A glutamate sits beside a pair of leucines and a tyrosine on a helical stretch of the target, FMN reductase, placing a negative charge on an otherwise oily surface. An 80-residue minibinder was modelled with its two helices against this patch and the neighboring loops. All structures and binding outcomes described here came from computation, and none was measured.

Target sequence: MSILTLAGSPSSRSRSSALLRHAAERLSQRGQVIREAGLRDIPAEDLIEGRYTSLAAANLRRRVEAADVLLVSTPVYKASFSGGLKAVLDLLDERSLADKIVLPIATGGSPAHLLALEYSLKPVLSALGARHILAGVYATDKQVHFSEDGQTLIDEDVRLRLDEAVDRVVLHLAPAKAPQEAIDLGRLVAGGQLGI

Starting binder: HDADEAEEIADLAKLLQRLIRYYRKLRREVAAARASGDRSRKARREIAKDEADLRYMRRQIRQFNRVLRRRMRRYRRRQQ

Predicted complex (target, then binder):
Amino acid sequence: MSILTLAGSPSSRSRSSALLRHAAERLSQRGQVIREAGLRDIPAEDLIEGRYTSLAAANLRRRVEAADVLLVSTPVYKASFSGGLKAVLDLLDERSLADKIVLPIATGGSPAHLLALEYSLKPVLSALGARHILAGVYATDKQVHFSEDGQTLIDEDVRLRLDEAVDRVVLHLAPAKAPQEAIDLGRLVAGGQLGI
Amino acid sequence: HDADEAEEIADLAKLLQRLIRYYRKLRREVAAARASGDRSRKARREIAKDEADLRYMRRQIRQFNRVLRRRMRRYRRRQQ
């Protein structure tokens, strides 16, 4: 099984890319083949002008076609995913994500934007035919640290959620039984009692 | 597929629960900040920012809960 990572950050050193690398490393430890892509793989003119027929765009489409899983990361800008990521996705064909499992990963400045993936990115991935769009992982910038010695430190809560997402990816790659979790309807009904 | 729908509903429910936990945590922090008695300009700006976040989160929670409840009702009917 092969996995493509797509880093949607304009910065080579970003928090969302650090989460993406953690997930990719955990999948590699599980025997998965990891290939990497980012916004910098496409010349800026090709992105800005939507050069669908460029060699870079054609190469991106071949790499996406070859993958069974797409791990996509993005910073949250303006309560949404990055414009650079959108420009890359616009170079894909309408069915490019058919039969693929997609794990979205995002970071942002506020927990208020936890739903950003649900309202903005996941609809675009679905329009590209994505078979399974996993719940994904959202972390705040404060939960991802760059230490003085150059290491990236990820808060335990985020690390555990990333590890759970990795397990979900592996589970969906396996044939047969997807586990069916019991839905706690009592907690959802208590939503009318939010104390707000 | 019913199994896929059940999984999606569960995923959305977990996401909503996490947003509610964040909302409640921030609400407690704002209450503590107001109780501290710090009336500096910096403290007032931080509280105002946090209260704007709380209003936004409350709208998102309410809207998302409505959508999720509708999907759950549809799913239950299909199981009858």

Each design was made from, and compared with, the best one so far, called the parent sequence.

## Design 1: L19->Y

L19, on the binder's first helix, rested against target L114 and L115. In our computational screen, L19->Y was predicted to weaken binding. The model could not place the variant reliably, leaving no contacts to interpret. The larger ring may have been hard to accommodate in this sequence, and it was dropped.

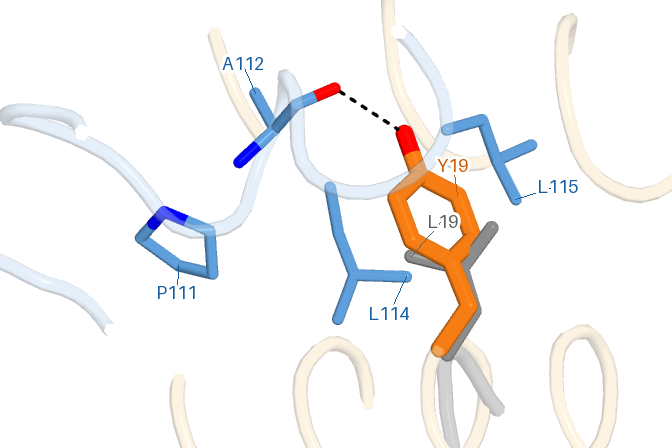
L19->Y near target A112, L114 and L115, with the old side chain gray, the new one orange and target residues blue. Only one of the repeated predictions is pictured each time, with dashes for its possible hydrogen bonds; only those that persist from model to model count as bonds in the text.

## Design 2: L12->K

Binder L12, also on the first helix, lay against target E118. Placed in the parent sequence, L12->K shifted predicted binding strongly in the favorable direction. K12 formed a salt bridge with E118, while binder I9 and Y22 picked up target L185 and Y138, respectively. Giving the carboxylate a positive partner in place of a hydrocarbon probably explained the gain. This design became the parent sequence.

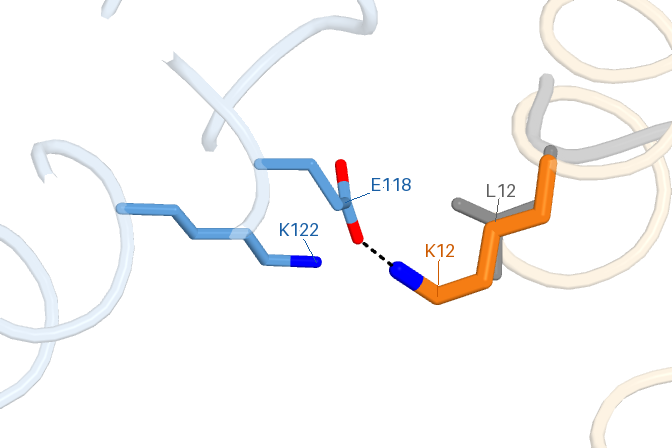
L12->K with target E118 and K122.

## Design 3: Y75->F

Y75, late in the binder's second helix, leaned on target L185. After Y75->F, the binder was predicted to hold on about as tightly as the parent sequence did. Phenylalanine kept the contact, suggesting that the hydroxyl added little. Y75 stayed.

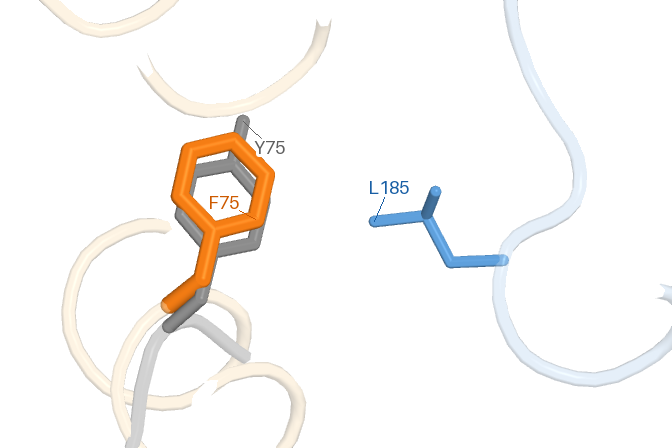
Y75->F beside target L185.

## Design 4: D11->A

Binder D11 touched target A135 and formed a salt bridge with target R168. Introducing D11->A decreased the computed affinity. Alanine still reached A135 but could not pair with the arginine, and a new salt bridge between binder K14 and target E164 apparently failed to compensate. D11 was retained.

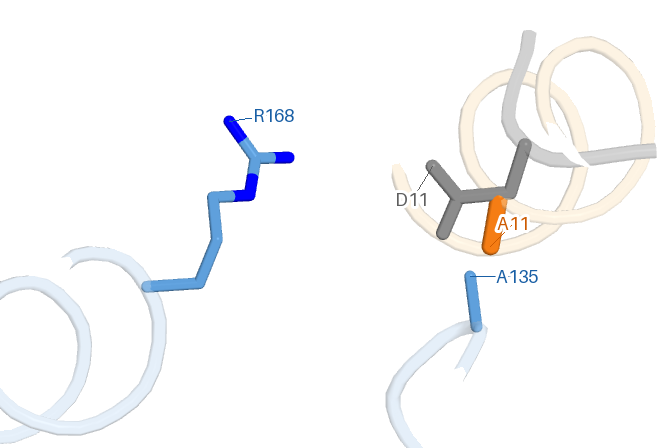
D11->A with target A135 and R168.

## Design 5: D2->A, Y22->E, N65->D

Binder D2 had no lasting target contact, and binder N65 touched target L194. Binder Y22 lay against target P111, L114 and Y138, and hydrogen-bonded to Q143, R161 and the Y138 backbone. The variant's predicted affinity was maintained. A2 remained free and D65 still met L194, but E22 kept only P111. Either the tyrosine's network was worth little or other changes offset its loss. The set was not adopted.

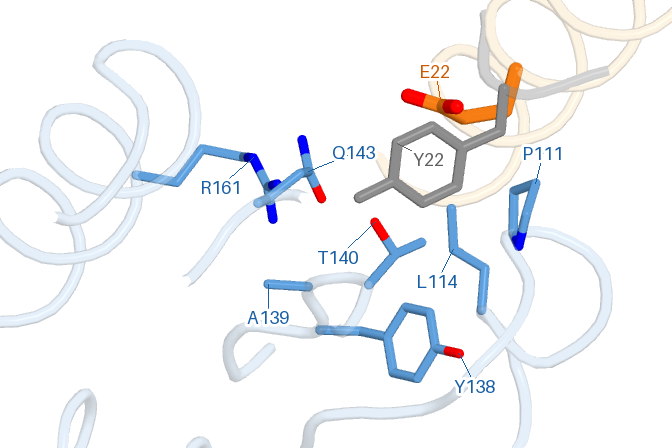
Y22->E with target P111, L114, Y138, Q143 and R161.

## Design 6: I9->W

I9, early in the binder's first helix, sat against target L185. In this binder, I9->W reduced modelled binding. Tryptophan touched the same leucine, so the contacts did not explain the decline, although its bulk may have fitted poorly. I9 was kept.

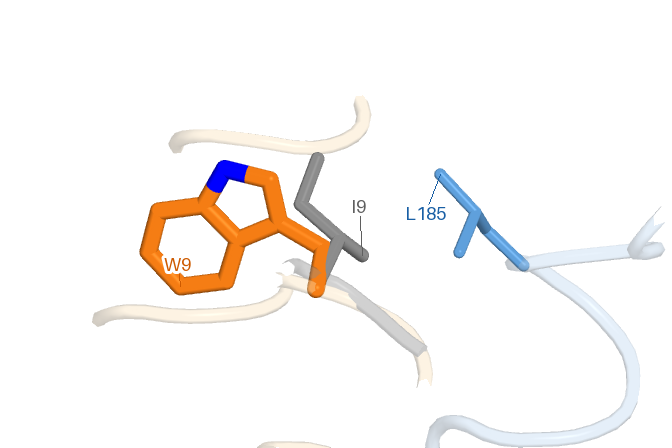
I9->W beside target L185.

## Design 7: Y22->N

Binder Y22 still had its network around target P111, L114, Y138, Q143 and R161. Our screen predicted that Y22->N would leave binding essentially unchanged. Asparagine touched only P111 and hydrogen-bonded to its backbone. As a single replacement, it suggested more directly that the aromatic ring was dispensable. The parent sequence stood.

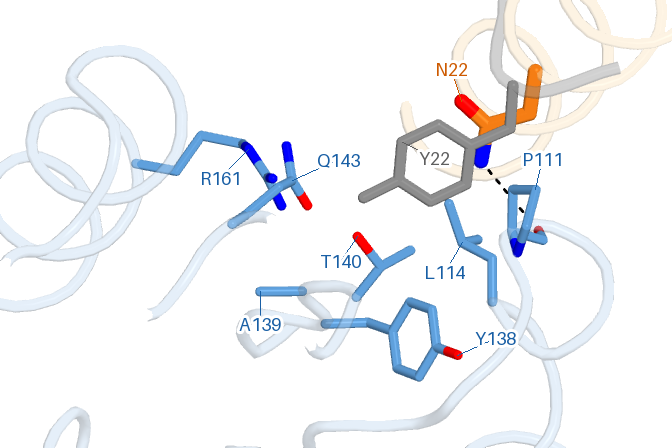
Y22->N with target P111, L114, Y138, Q143 and R161.

## Design 8: R18->F, R62->Q, Y75->N

Binder R18 lay along target L114 and R161, close to the latter's like charge, and formed a salt bridge with target D157. Binder R62 grazed target I196, and binder Y75 rested on target L185. Together, the replacements shifted predicted binding sharply for the worse, and no dependable pose emerged. Losing the salt bridge or the ring at position 75 could have mattered, but no replacement could be blamed individually. All were discarded.

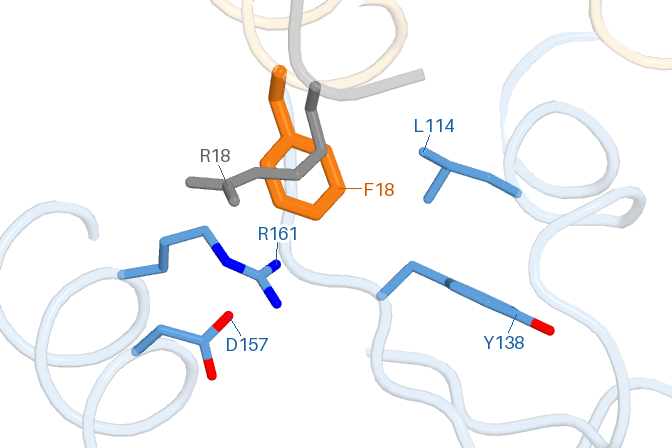
R18->F with target L114, Y138, D157 and R161.

## Design 9: A13->L

Binder A13 touched L188 near the target's C-terminus. After A13->L, the modelled grip was about as tight as that of the parent sequence. Leucine also reached target V189, but binder L68 lost that residue, so one contact may simply have been traded for another. A13 remained.

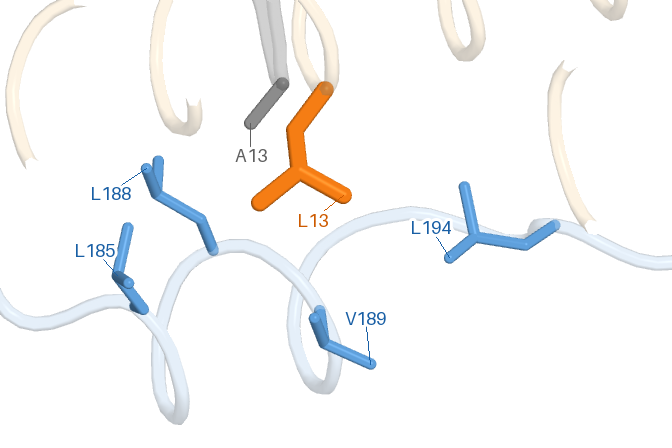
A13->L with target L185, L188, V189 and L194.

## Design 10: L19->Y

Binder L19 still rested on target L114 and L115, now in a sequence carrying K12. Introducing L19->Y increased the predicted affinity. Tyrosine kept both leucines, reached target A112 and hydrogen-bonded to its backbone, while binder Y22 let go of target Y138 and Q143. A ring with a polar tip plausibly suited oily side chains bordered by exposed backbone.

Only K12 distinguished this design from design 1, so its salt bridge may have steadied a pose in which tyrosine fitted. Y19 joined the parent sequence.

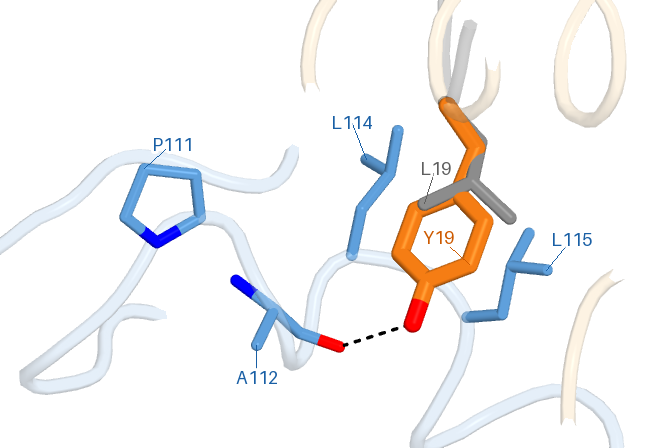
L19->Y with target P111, A112, L114 and L115.

## Design 11: L26->M, E46->Q, R58->K

Binder L26 and E46 made no persistent target contact, whereas binder R58 lay against the target's terminal I196. The variant's computed affinity held level. M26 reached target P111, Q46 stayed clear and K58 preserved the I196 contact, as might be expected of another long, basic side chain. None was carried forward.

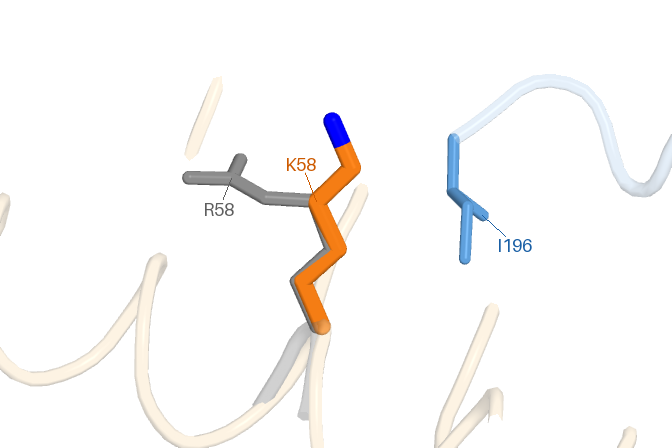
R58->K beside target I196.

## Design 12: H1->S

H1, at the binder's N-terminus, only brushed target R131. In this binder, H1->S did not appreciably alter predicted binding. Serine made no regular contact, consistent with a position on the fringe of the interface. H1 stayed.

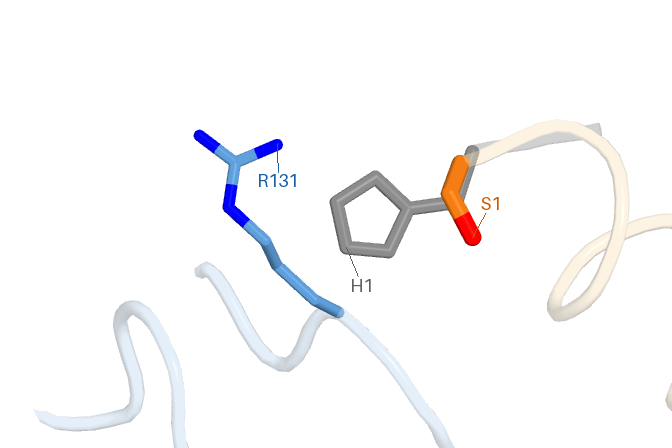
H1->S near target R131.

## Design 13: Y22->E, L26->M, V67->E

Binder Y22 now touched target P111 and L114, while binder L26 and V67 had no stable partners. In our screen, the three replacements were predicted to strengthen binding. E22 and M26 both met P111, and E67, on the second helix, lay against target Y119 and hydrogen-bonded to it.

A carboxylate is a good acceptor for a tyrosine hydroxyl, and the other two replacements had appeared in neutral designs, making E67 a plausible contributor. It was never tested alone, however, so the credit belonged to the group. All three entered the parent sequence.

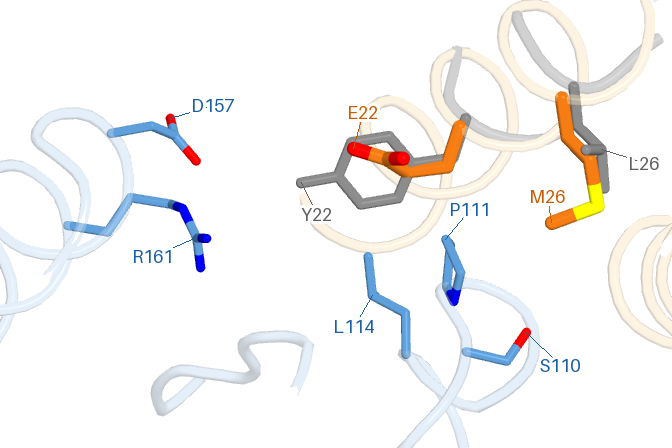
Y22->E and L26->M with target S110, P111, L114, D157 and R161.

## Design 14: R76->S

R76, near the binder's C-terminus, made glancing contact with target G186. Placed in the parent sequence, R76->S left modelled binding about where it was. Serine just skimmed target L185, and nearby packing rearranged, apparently at no net cost. R76 was retained.

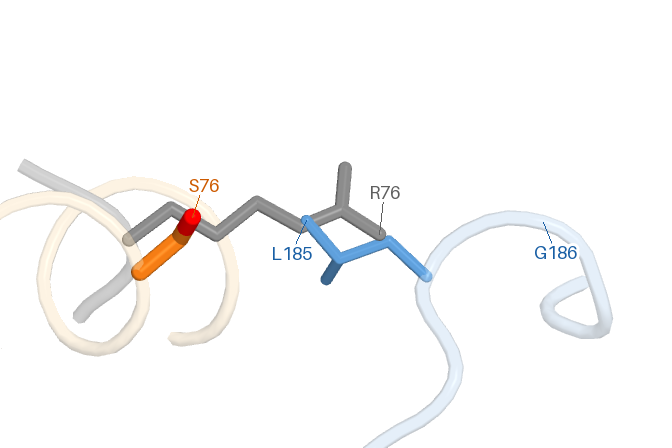
R76->S with target L185 and G186.

## Design 15: R18->L, R62->K, F64->L

Binder R18 lay against target L114 and R161, binder R62 grazed target I196, and binder F64 covered target L115, E118 and Y119. After these replacements, the binder was predicted to hold on more loosely than the parent sequence did. L18 kept both neighbors, K62 lost touch and L64 no longer reached E118. Binder R24, I61 and N65 also lost contacts with the target's tail.

Removing the like-charge pairing with R161 evidently did not outweigh the costs, perhaps thinner packing among them, though the causes could not be separated. The set was dropped.

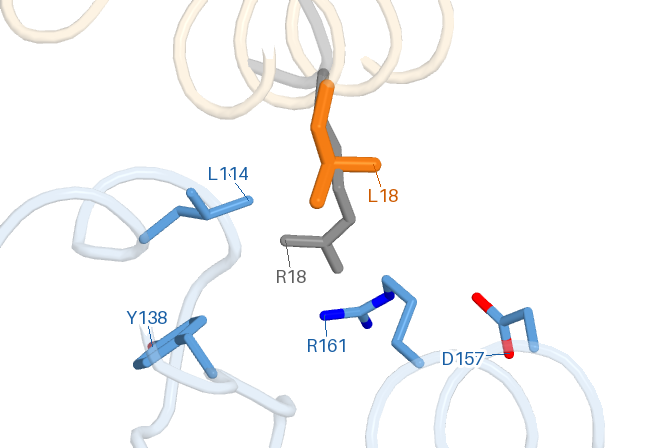
R18->L with target L114, Y138, D157 and R161.

## Design 16: M26->I

Binder M26 rested on target P111. Introducing M26->I left the predicted affinity effectively unchanged. Isoleucine made the same contact, suggesting that either nonpolar shape suited the proline ring. M26 stayed.

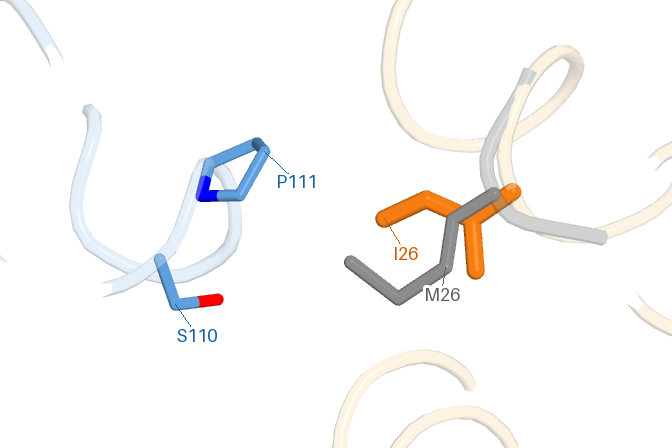
M26->I with target S110 and P111.

## What the target favored

Design 13 was the best overall, carrying L12->K, L19->Y, Y22->E, L26->M and V67->E. Its interface was modelled with confidence, and its predicted binding was far better than that of the starting binder.

Final binder: HDADEAEEIADKAKLLQRYIREYRKMRREVAAARASGDRSRKARREIAKDEADLRYMRRQIRQFNRELRRRMRRYRRRQQ

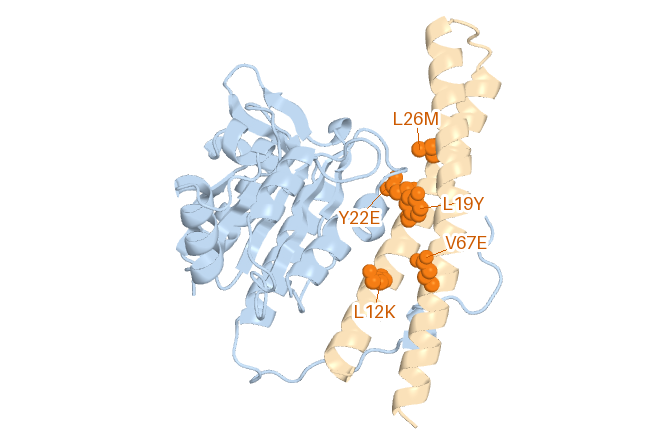
The final complex, with the target pale blue, the binder pale orange and side chains that differ from the start shown as orange spheres.

The predictions most clearly favored complementary charges on the binder's first helix: lysine at 12 for target E118 and aspartate at 11 for target R168. With K12 present, they favored tyrosine at binder position 19, covering target L114 and L115 and bonding to the A112 backbone. Glutamate at binder position 67, facing target Y119, had support only as part of a group. Binder positions 13, 22, 26 and 76 tolerated alternatives, and extra contacts did not guarantee a gain.

The predictions argued against alanine at binder position 11, tryptophan in place of isoleucine at 9, and tyrosine at 19 without K12. More tentatively, they favored keeping binder R18 and F64, since every design that exchanged either for a different, hydrophobic side chain fared worse, though always alongside other replacements.